Target, the bacterial molybdopterin synthase sulfur carrier subunit: MEIEVKLFATLRDYLPKGSSRFSCKMKVDGSTRVQDILSRLKIPEEMPKIILVNGVHGKKDQLLKEGDVLSIFPPVAGG

Starting antibody Fv: VH: QITLKESGPTLVKPTQTLTLTCTFSGFLLGSIVDEDSWIRQPPGKALEWLASITDNDAEFYNPSLKSRLTVTKDTSKNQVVLTMTNMDPVDTATYYCARFDDDYNGYWGQGTLVTVSS VL: DIQMTQSPSSLSTSVGDRVTITCRASQDIRYYLAWYQQKPGKAPKLLIYDATSLQSGVASRFSGSGSGTDFTFTISSLQPEDVATYFCQQDRTIQLTFGQGTKLEIK

Computed backbone of the complex, before any changes:
């Protein structure tokens, strides 16, 4: 199984080497959750962030499946 | 060949709402990682970012202007629309739409001058 | 927000000369910096992305260097067609910010 992970602004610091400007593809299995992806990318758990799965607000414990698009943004100042 | 074009009024009275449309050409609809942005330049001043909308419809606004701005995307029309309420003479500027994609391309429209005066 | 301070504001020099323009960020932006060329009445044109990478189709006389807070844009040998305004842009944050521009002219 494979998902697309999109990281924006300062979160692009956590993209693996060889990634595109905003994105990388990551292999997952039937037990992989959003928080597992955050851990694999070494994104700090306490960092303020907005998580979208397929364009909809997602939770850290949400399971991921084939073809999912995980997008993560830092909040803009005041928002 | 990808091109962007801004359209909308060139003259707006104070307090009116500005609506600008960015129309994309030469781009086929599909899953492409990108950011579409509205950016303005007051005469003789630096460019100022207004709003962005991503390919997955996340919306971001300049915090100093957030209460006045709305950005939407209509993929069926290949358009991104900016609405800015309560226009004031200080908002006189050239307004650009821009697209930044996953391959480090940056595409800009030609810009449209919007004058806000009575 | 991240302020971008660009220097000089204008520059007049001769064909064949080396041109150097600097941009300073108010906080660390690593390499998330782009350089643009803009001619009057025209859209901005991307020349350099990620501080040092030359955009496809851009002449090799254009280059960028720097990281962190201090960045330099260089034209190795000025050509007549390079008369334009040049500005930097950071995209490390969602709120994009821009240098005020450097107007480049030929004596």
């Amino acid at each position: 199984m494979e998902i697309e992970v999109k990281l924006f602004a300062t979160l692009r610091d956590y993209l693996p080497k060889g990634s595109s400007r905003f994105s990388c593809k990551m292999k997952v299995d039937g037990s992989t959750r959003v928080q597992d992806i955050l851990s694999r990318l070494k994104i700090p758990e306490e960092m303020p962030k907005i998580i979208l799965v397929n364009g909809v607000h997602g939770k850290k414990d949400q399971l991921l499946k084939e073809g999912d698009v995980l997008s993560i943004f830092p909040p803009v100042a005041g928002g | 060949q990808i091109t962007l074009k801004e359209s909308g009024p060139t003259l707006v009275k104070p307090t009116q709402t500005l609506t600008l449309t960015c129309t994309f050409s030469g781009f086929l609809l599909g899953s492409i990682v990108d950011e579409d942005s509205w950016i303005r330049q007051p005469p003789g001043k630096a460019l100022e970012w207004l709003a962005s909308i991503t390919d997955n419809d996340a919306e971001f606004y300049n915090p100093s202007l957030k209460s006045r701005l709305t950005v939407t995307k209509d993929t069926s029309k290949n358009q991104v629309v900016l609405t800015m309420t309560n226009m004031d003479p200080v908002d006189t500027a050239t307004y650009y739409c821009a697209r930044f994609d996953d391959d480090y391309n940056g595409y800009w429209g030609q810009g449209t001058l919007v004058t806000v005066s009575s | 927000d991240i302020q971008m301070t660009q220097s000089p504001s204008s520059l007049s020099t001769s064909v064949g000369d080396r041109v150097t323009i600097t941009c300073r960020a108010s906080q660390d932006i690593r390499y998330y910096l782009a350089w643009y060329q803009q001619k009057p009445g025209k859209a901005p044109k991307l020349l350099i992305y990620d501080a040092t990478s030359l955009q496809s189709g851009v002449a090799s006389r254009f280059s960028g260097s720097g990281s962190g807070t201090d960045f330099t844009f260089t034209i190795s040998s000025l050509q007549p067609e390079d008369v334009a305004t040049y500005f930097c842009q950071q995209d490390r944050t969602i709120q994009l910010t821009f240098g005020q521009g450097t107007k480049l002219e030929i004596k």

The site includes a helical stretch carrying target Arg12 and Asp13, a loop running from Ser19 to Phe22, and a strand surface with Lys6, Phe8, Ser71 and Phe73. Antibody residues are labelled heavy or light and numbered sequentially along each chain. All structures and outcomes here are computed, and none has been checked by experiment. Each mutant is compared with the parent sequence, meaning the best design so far.

## Heavy Asn56 to Glu

With glutamate in place of heavy Asn56, predicted binding goes up. In CDR-H2, asparagine only hydrogen-bonds to target Ser71. Glutamate keeps that bond, adds another to the target Gly55 backbone, and lies against target Lys6 in a salt bridge. Its extra reach and negative charge probably both help. The substitution joins the parent sequence.

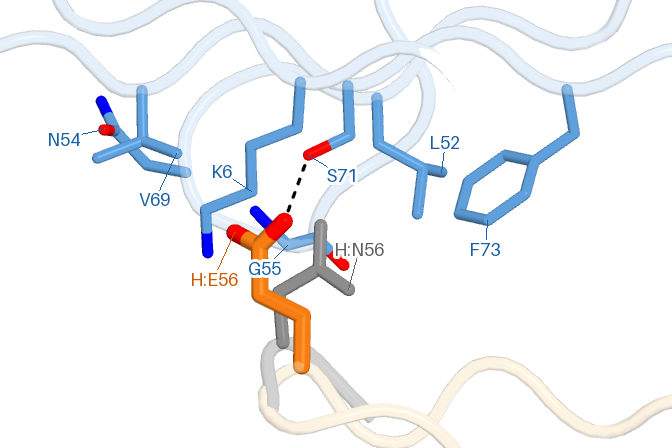
Glutamate (orange) in place of heavy Asn56 (gray), with target residues including Lys6, Gly55 and Ser71 in blue. Dashes in these pictures mark polar contacts in a single prediction; a bond that most other predictions lack is treated as absent in the text.

## Light Ile94 to Leu

Leucine in place of light Ile94 has essentially no predicted effect. Either isomer rests against target Ala9 and Pro74, so branching seems to matter little at this CDR-L3 position. Isoleucine stays.

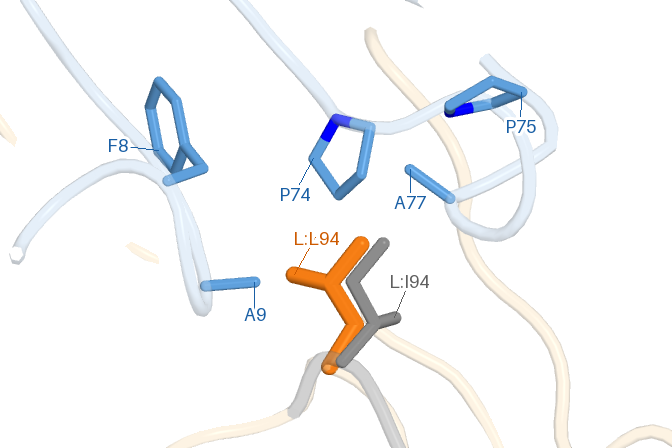
Leucine in place of light Ile94, near target Ala9 and Pro74.

## Light Asp91 to Phe

Phenylalanine in place of light Asp91 is predicted to be worse than the parent sequence. The backbone hydrogen bond from this CDR-L3 position to target Arg12 survives, but the salt bridges to target Arg12 and Arg21 disappear. A nonpolar ring is apparently a poor partner for these arginines.

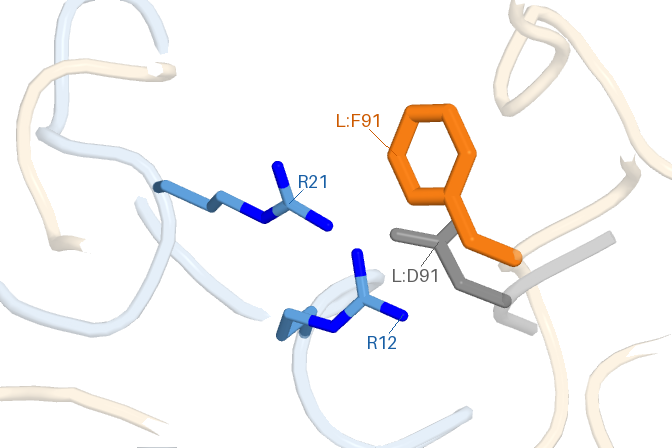
Phenylalanine in place of light Asp91, with target Arg12 and Arg21.

## Light Arg30 to Lys

With lysine in place of light Arg30, modelled binding stays put. Both side chains reach from CDR-L1 to lie against target Asp13 and form a salt bridge, suggesting that either positive group will do. Arginine is retained.

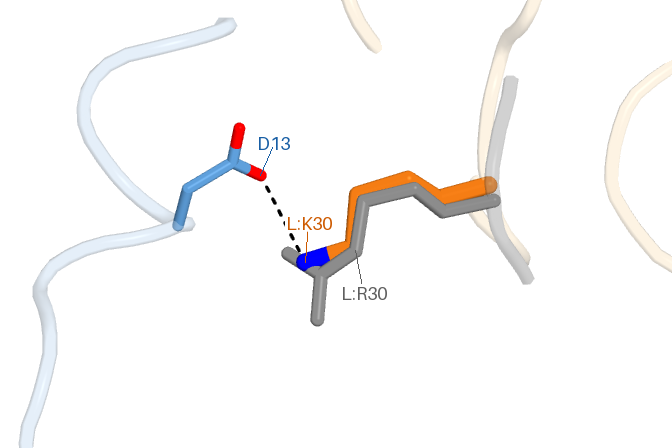
Lysine in place of light Arg30, beside target Asp13.

## Heavy Asp102 to Thr

Threonine in place of heavy Asp102 is computed to be unfavorable. This CDR-H3 aspartate hydrogen-bonds to target Ser23 and the backbone of target Arg21 and Phe22. Threonine keeps a separate backbone-to-backbone bond with Arg21 and still touches Phe22, but loses the side-chain bonds and the contact with target Ser20. A hydroxyl seems unable to stand in for the carboxylate.

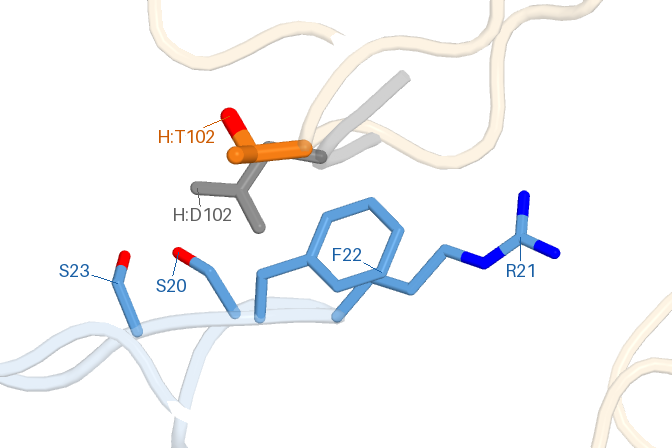
Threonine in place of heavy Asp102, with target Ser20 through Ser23.

## Heavy Asp102 to His

Histidine in place of heavy Asp102 ranks below the parent sequence in the prediction. It keeps the target Ser20 contact and the main-chain bond to target Arg21, but its ring reproduces none of the carboxylate's hydrogen bonds. Heavy Asp55 also loses its salt bridge to target Lys6.

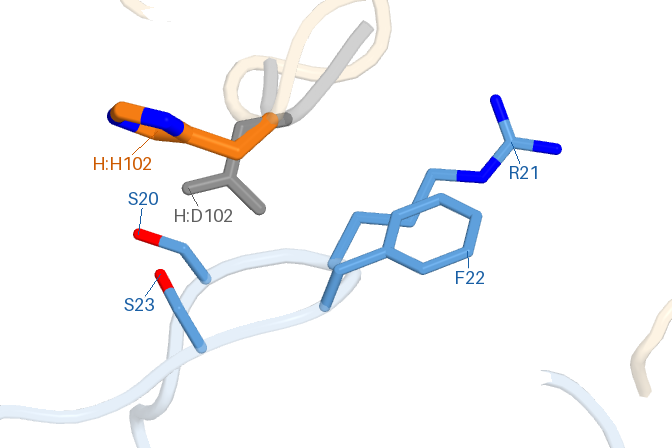
Histidine in place of heavy Asp102, with target Ser20 through Ser23.

## Heavy Phe60 to Pro

With proline in place of heavy Phe60, predicted binding holds about level. The CDR-H2 ring covers target Phe73 and Val76, whereas proline makes no lasting contact. However, the antibody shifts, bringing heavy Trp49 onto target Val76 and heavy Ile32 onto target Val69 while some other contacts break. That rearrangement may offset the loss. Phenylalanine stays.

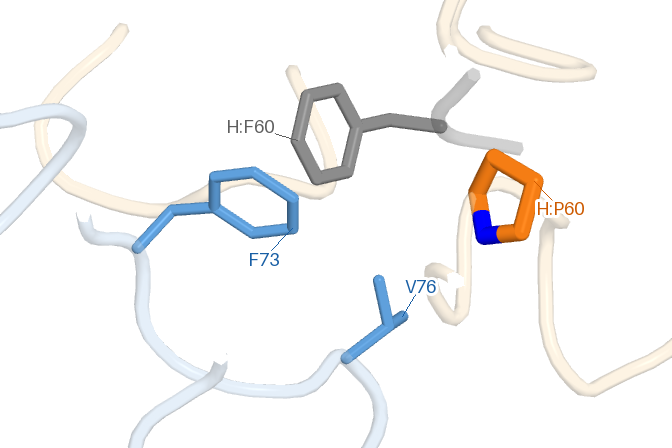
Proline in place of heavy Phe60, with target Phe73 and Val76.

## Light Asp91 to Gln

Glutamine in place of light Asp91 is modelled as roughly neutral. The salt bridges go, but the backbone bond to target Arg12 remains and the amide hydrogen-bonds to target Arg21. Taken with the phenylalanine mutant, this suggests that polarity matters more here than charge. The parent sequence keeps aspartate.

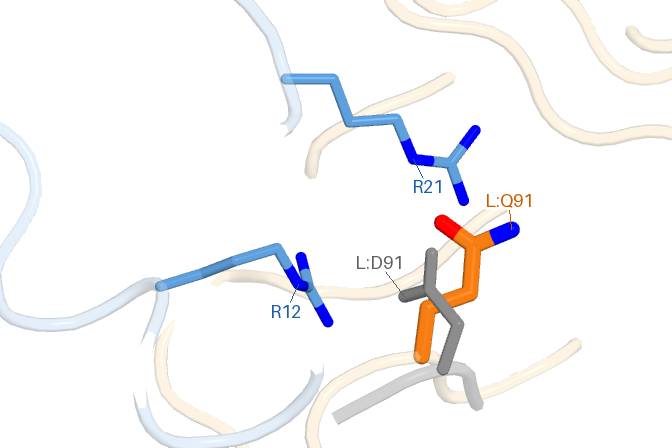
Glutamine in place of light Asp91, with target Arg12 and Arg21.

## Heavy Asp34 to Ser

Serine in place of heavy Asp34 is predicted to beat the parent sequence. The CDR-H1 aspartate has no stable target contact, and serine only grazes target Phe22, although heavy Asp102 gains a bond to the target Ser23 backbone. Removing a charge near an aromatic ring may help, but the contacts don't settle it. Serine is carried forward.

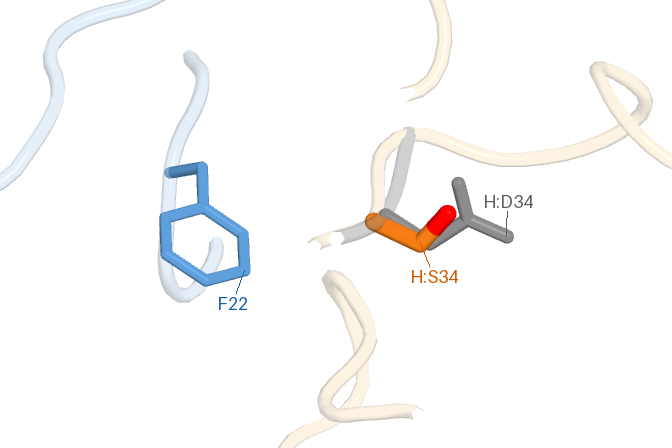
Serine in place of heavy Asp34, near target Phe22.

## Heavy Tyr104 to Ser

With serine in place of heavy Tyr104, expected binding goes down. Tyrosine lies against target Ser20 and Arg21, while serine hardly reaches Arg21. Heavy Asp102 also loses its main-chain bond with that arginine, so the large ring may help hold CDR-H3 against the target loop.

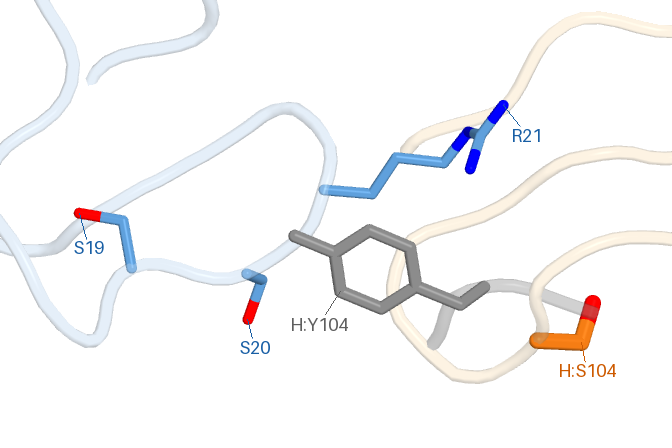
Serine in place of heavy Tyr104, with target Ser19, Ser20 and Arg21.

## Heavy Asp102 to Leu

Leucine in place of heavy Asp102 is strongly unfavorable in the prediction. All of this position's hydrogen bonds to the target vanish, including the main-chain one, leaving only packing against target Phe22. Leucine branches like aspartate, so the missing polarity is the likely problem.

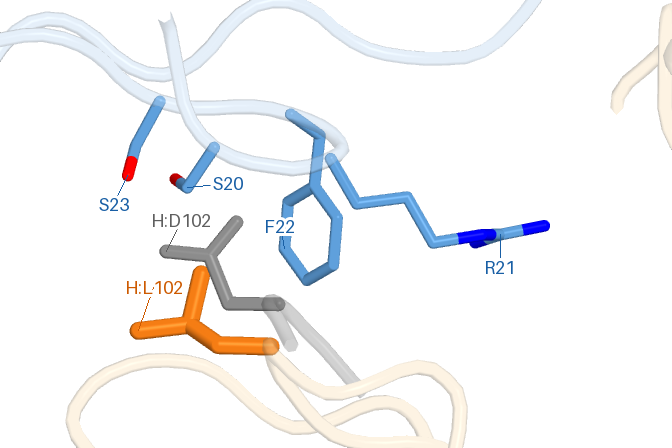
Leucine in place of heavy Asp102, with target Ser20 through Ser23.

## Light Tyr32 to His

Histidine in place of light Tyr32 is computed to be worse than the parent sequence. This CDR-L1 tyrosine leans on target Arg12 and hydrogen-bonds to target Asp13 and the backbone of both residues. Histidine still bonds to both, but loses the packing and the backbone contacts, perhaps because it is shorter.

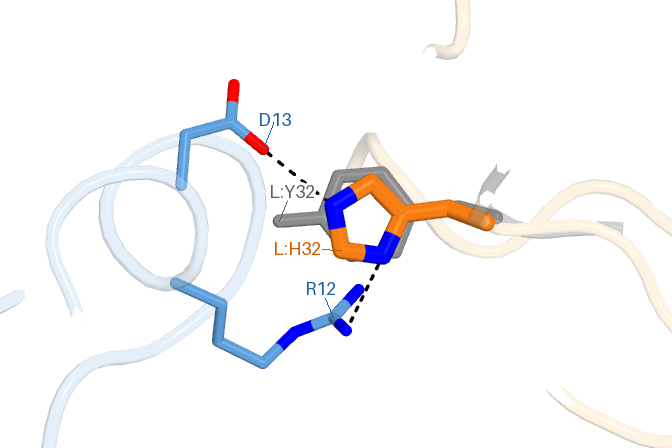
Histidine in place of light Tyr32, with target Arg12 and Asp13.

## Heavy Asp101 to Glu

With glutamate in place of heavy Asp101, predicted binding drops. Either residue at this CDR-H3 position only brushes target Arg21 and Phe22, so the contacts don't explain the result.

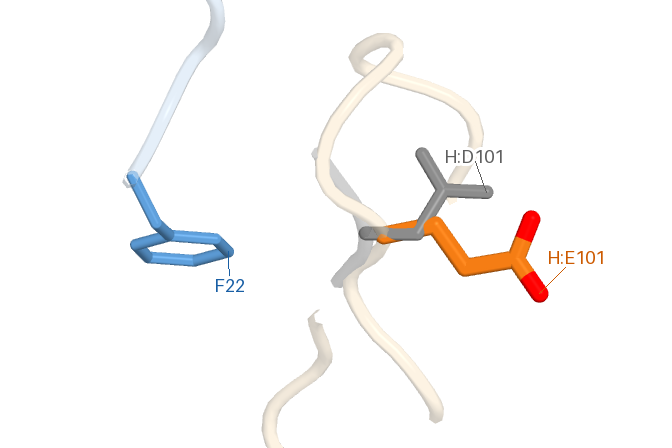
Glutamate in place of heavy Asp101, near target Phe22.

## Light Tyr32 to Phe

Phenylalanine in place of light Tyr32 is modelled as unfavorable. The ring sits against target Arg12 and Asp13, but without the hydroxyl the hydrogen bonds are gone. Alongside the histidine mutant, this suggests that the helix needs packing and hydrogen bonding together.

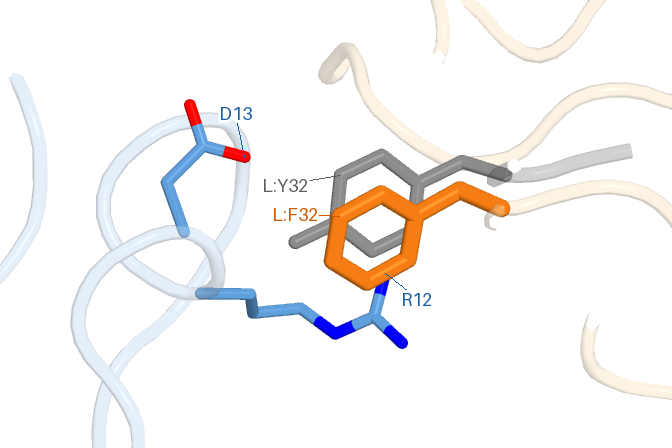
Phenylalanine in place of light Tyr32, with target Arg12 and Asp13.

## Heavy Asp102 to Trp

Tryptophan in place of heavy Asp102 is predicted to be far worse than the parent sequence. The complex cannot be modelled reliably, so there are no new contacts to interpret. Plausibly the bulky indole cannot fit where aspartate bonds to the target loop.

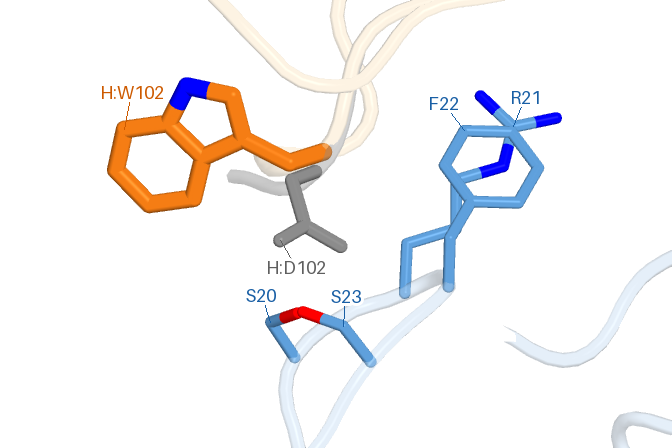
Tryptophan in place of heavy Asp102, with target Ser20 through Ser23.

## Heavy Asp101 to Gln

With glutamine in place of heavy Asp101, computed binding falls. Contact with target Arg21 and Phe22 remains marginal. Glutamine and glutamate are both longer than aspartate and might disturb the shape of CDR-H3, but that is a guess.

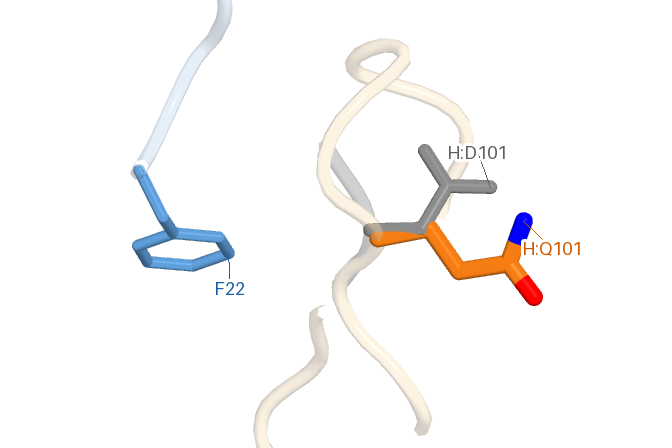
Glutamine in place of heavy Asp101, near target Phe22.

## Heavy Phe60 to Val

Valine in place of heavy Phe60 is predicted to be unfavorable. It still touches target Val76 but no longer reaches target Phe73. Proline loses that contact too, so the difference may be that valine brings no compensating shift of the antibody.

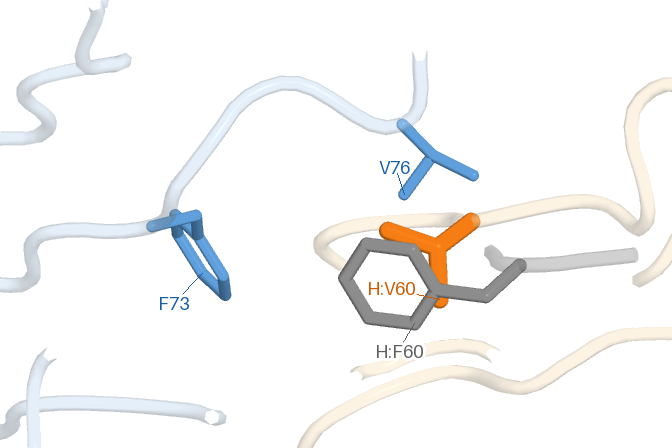
Valine in place of heavy Phe60, with target Phe73 and Val76.

## Heavy Ala58 to Val

Valine in place of heavy Ala58 improves on the parent sequence in the prediction. Both residues contact target Phe73 from CDR-H2, and no new partner appears. The larger nonpolar side chain may simply fill the space beside the ring better. Valine is kept.

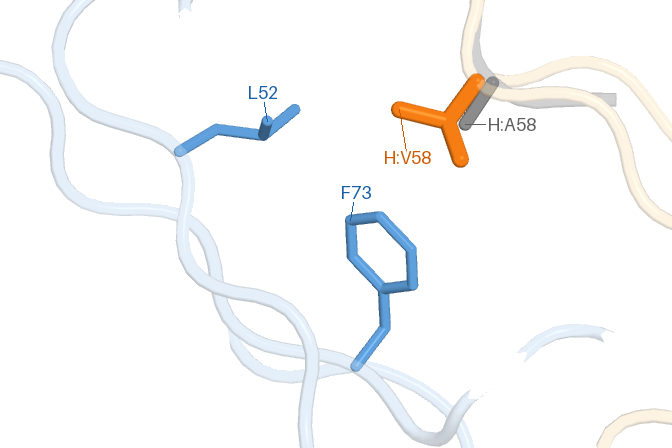
Valine in place of heavy Ala58, with target Leu52 and Phe73.

## What the predictions favor

The best design combines heavy Ser34, Glu56 and Val58. It ranks far above the starting antibody, and its interface is predicted with confidence.

Its sequence: VH: QITLKESGPTLVKPTQTLTLTCTFSGFLLGSIVSEDSWIRQPPGKALEWLASITDEDVEFYNPSLKSRLTVTKDTSKNQVVLTMTNMDPVDTATYYCARFDDDYNGYWGQGTLVTVSS VL: DIQMTQSPSSLSTSVGDRVTITCRASQDIRYYLAWYQQKPGKAPKLLIYDATSLQSGVASRFSGSGSGTDFTFTISSLQPEDVATYFCQQDRTIQLTFGQGTKLEIK

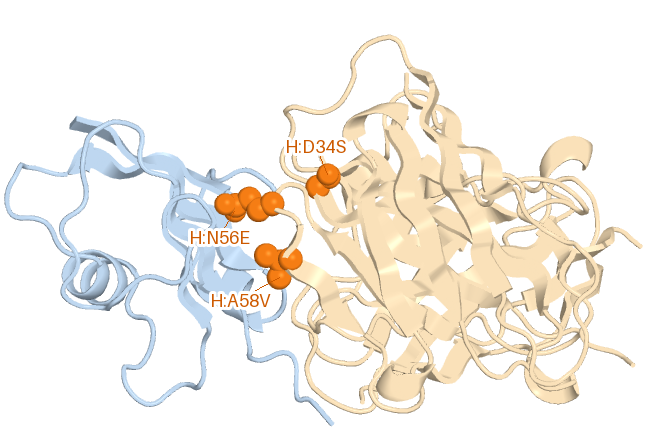
The whole final complex, with the target pale blue, the antibody pale orange and the substituted side chains as orange spheres.

At the target loop, the predictions favor aspartate at heavy 102, bonding to the backbone and to target Ser23, with heavy Tyr104 alongside. At the helix, they favor light Tyr32 for both its ring and its hydroxyl, and a polar residue at light 91 facing target Arg12 and Arg21. Target Asp13 pairs with light Arg92 and with either arginine or lysine at light 30.

On the strands, they favor glutamate at heavy 56, joining heavy Asp55 at target Lys6, and nonpolar cover for target Phe73 from heavy Val58 and Phe60. Serine is preferred to aspartate at heavy 34, while light 94 accepts isoleucine or leucine.

The changes predicted to cost binding are replacing either of those tyrosines, lengthening heavy Asp101, putting phenylalanine at light 91 or valine at heavy 60, and replacing heavy Asp102, above all with a large hydrophobic side chain.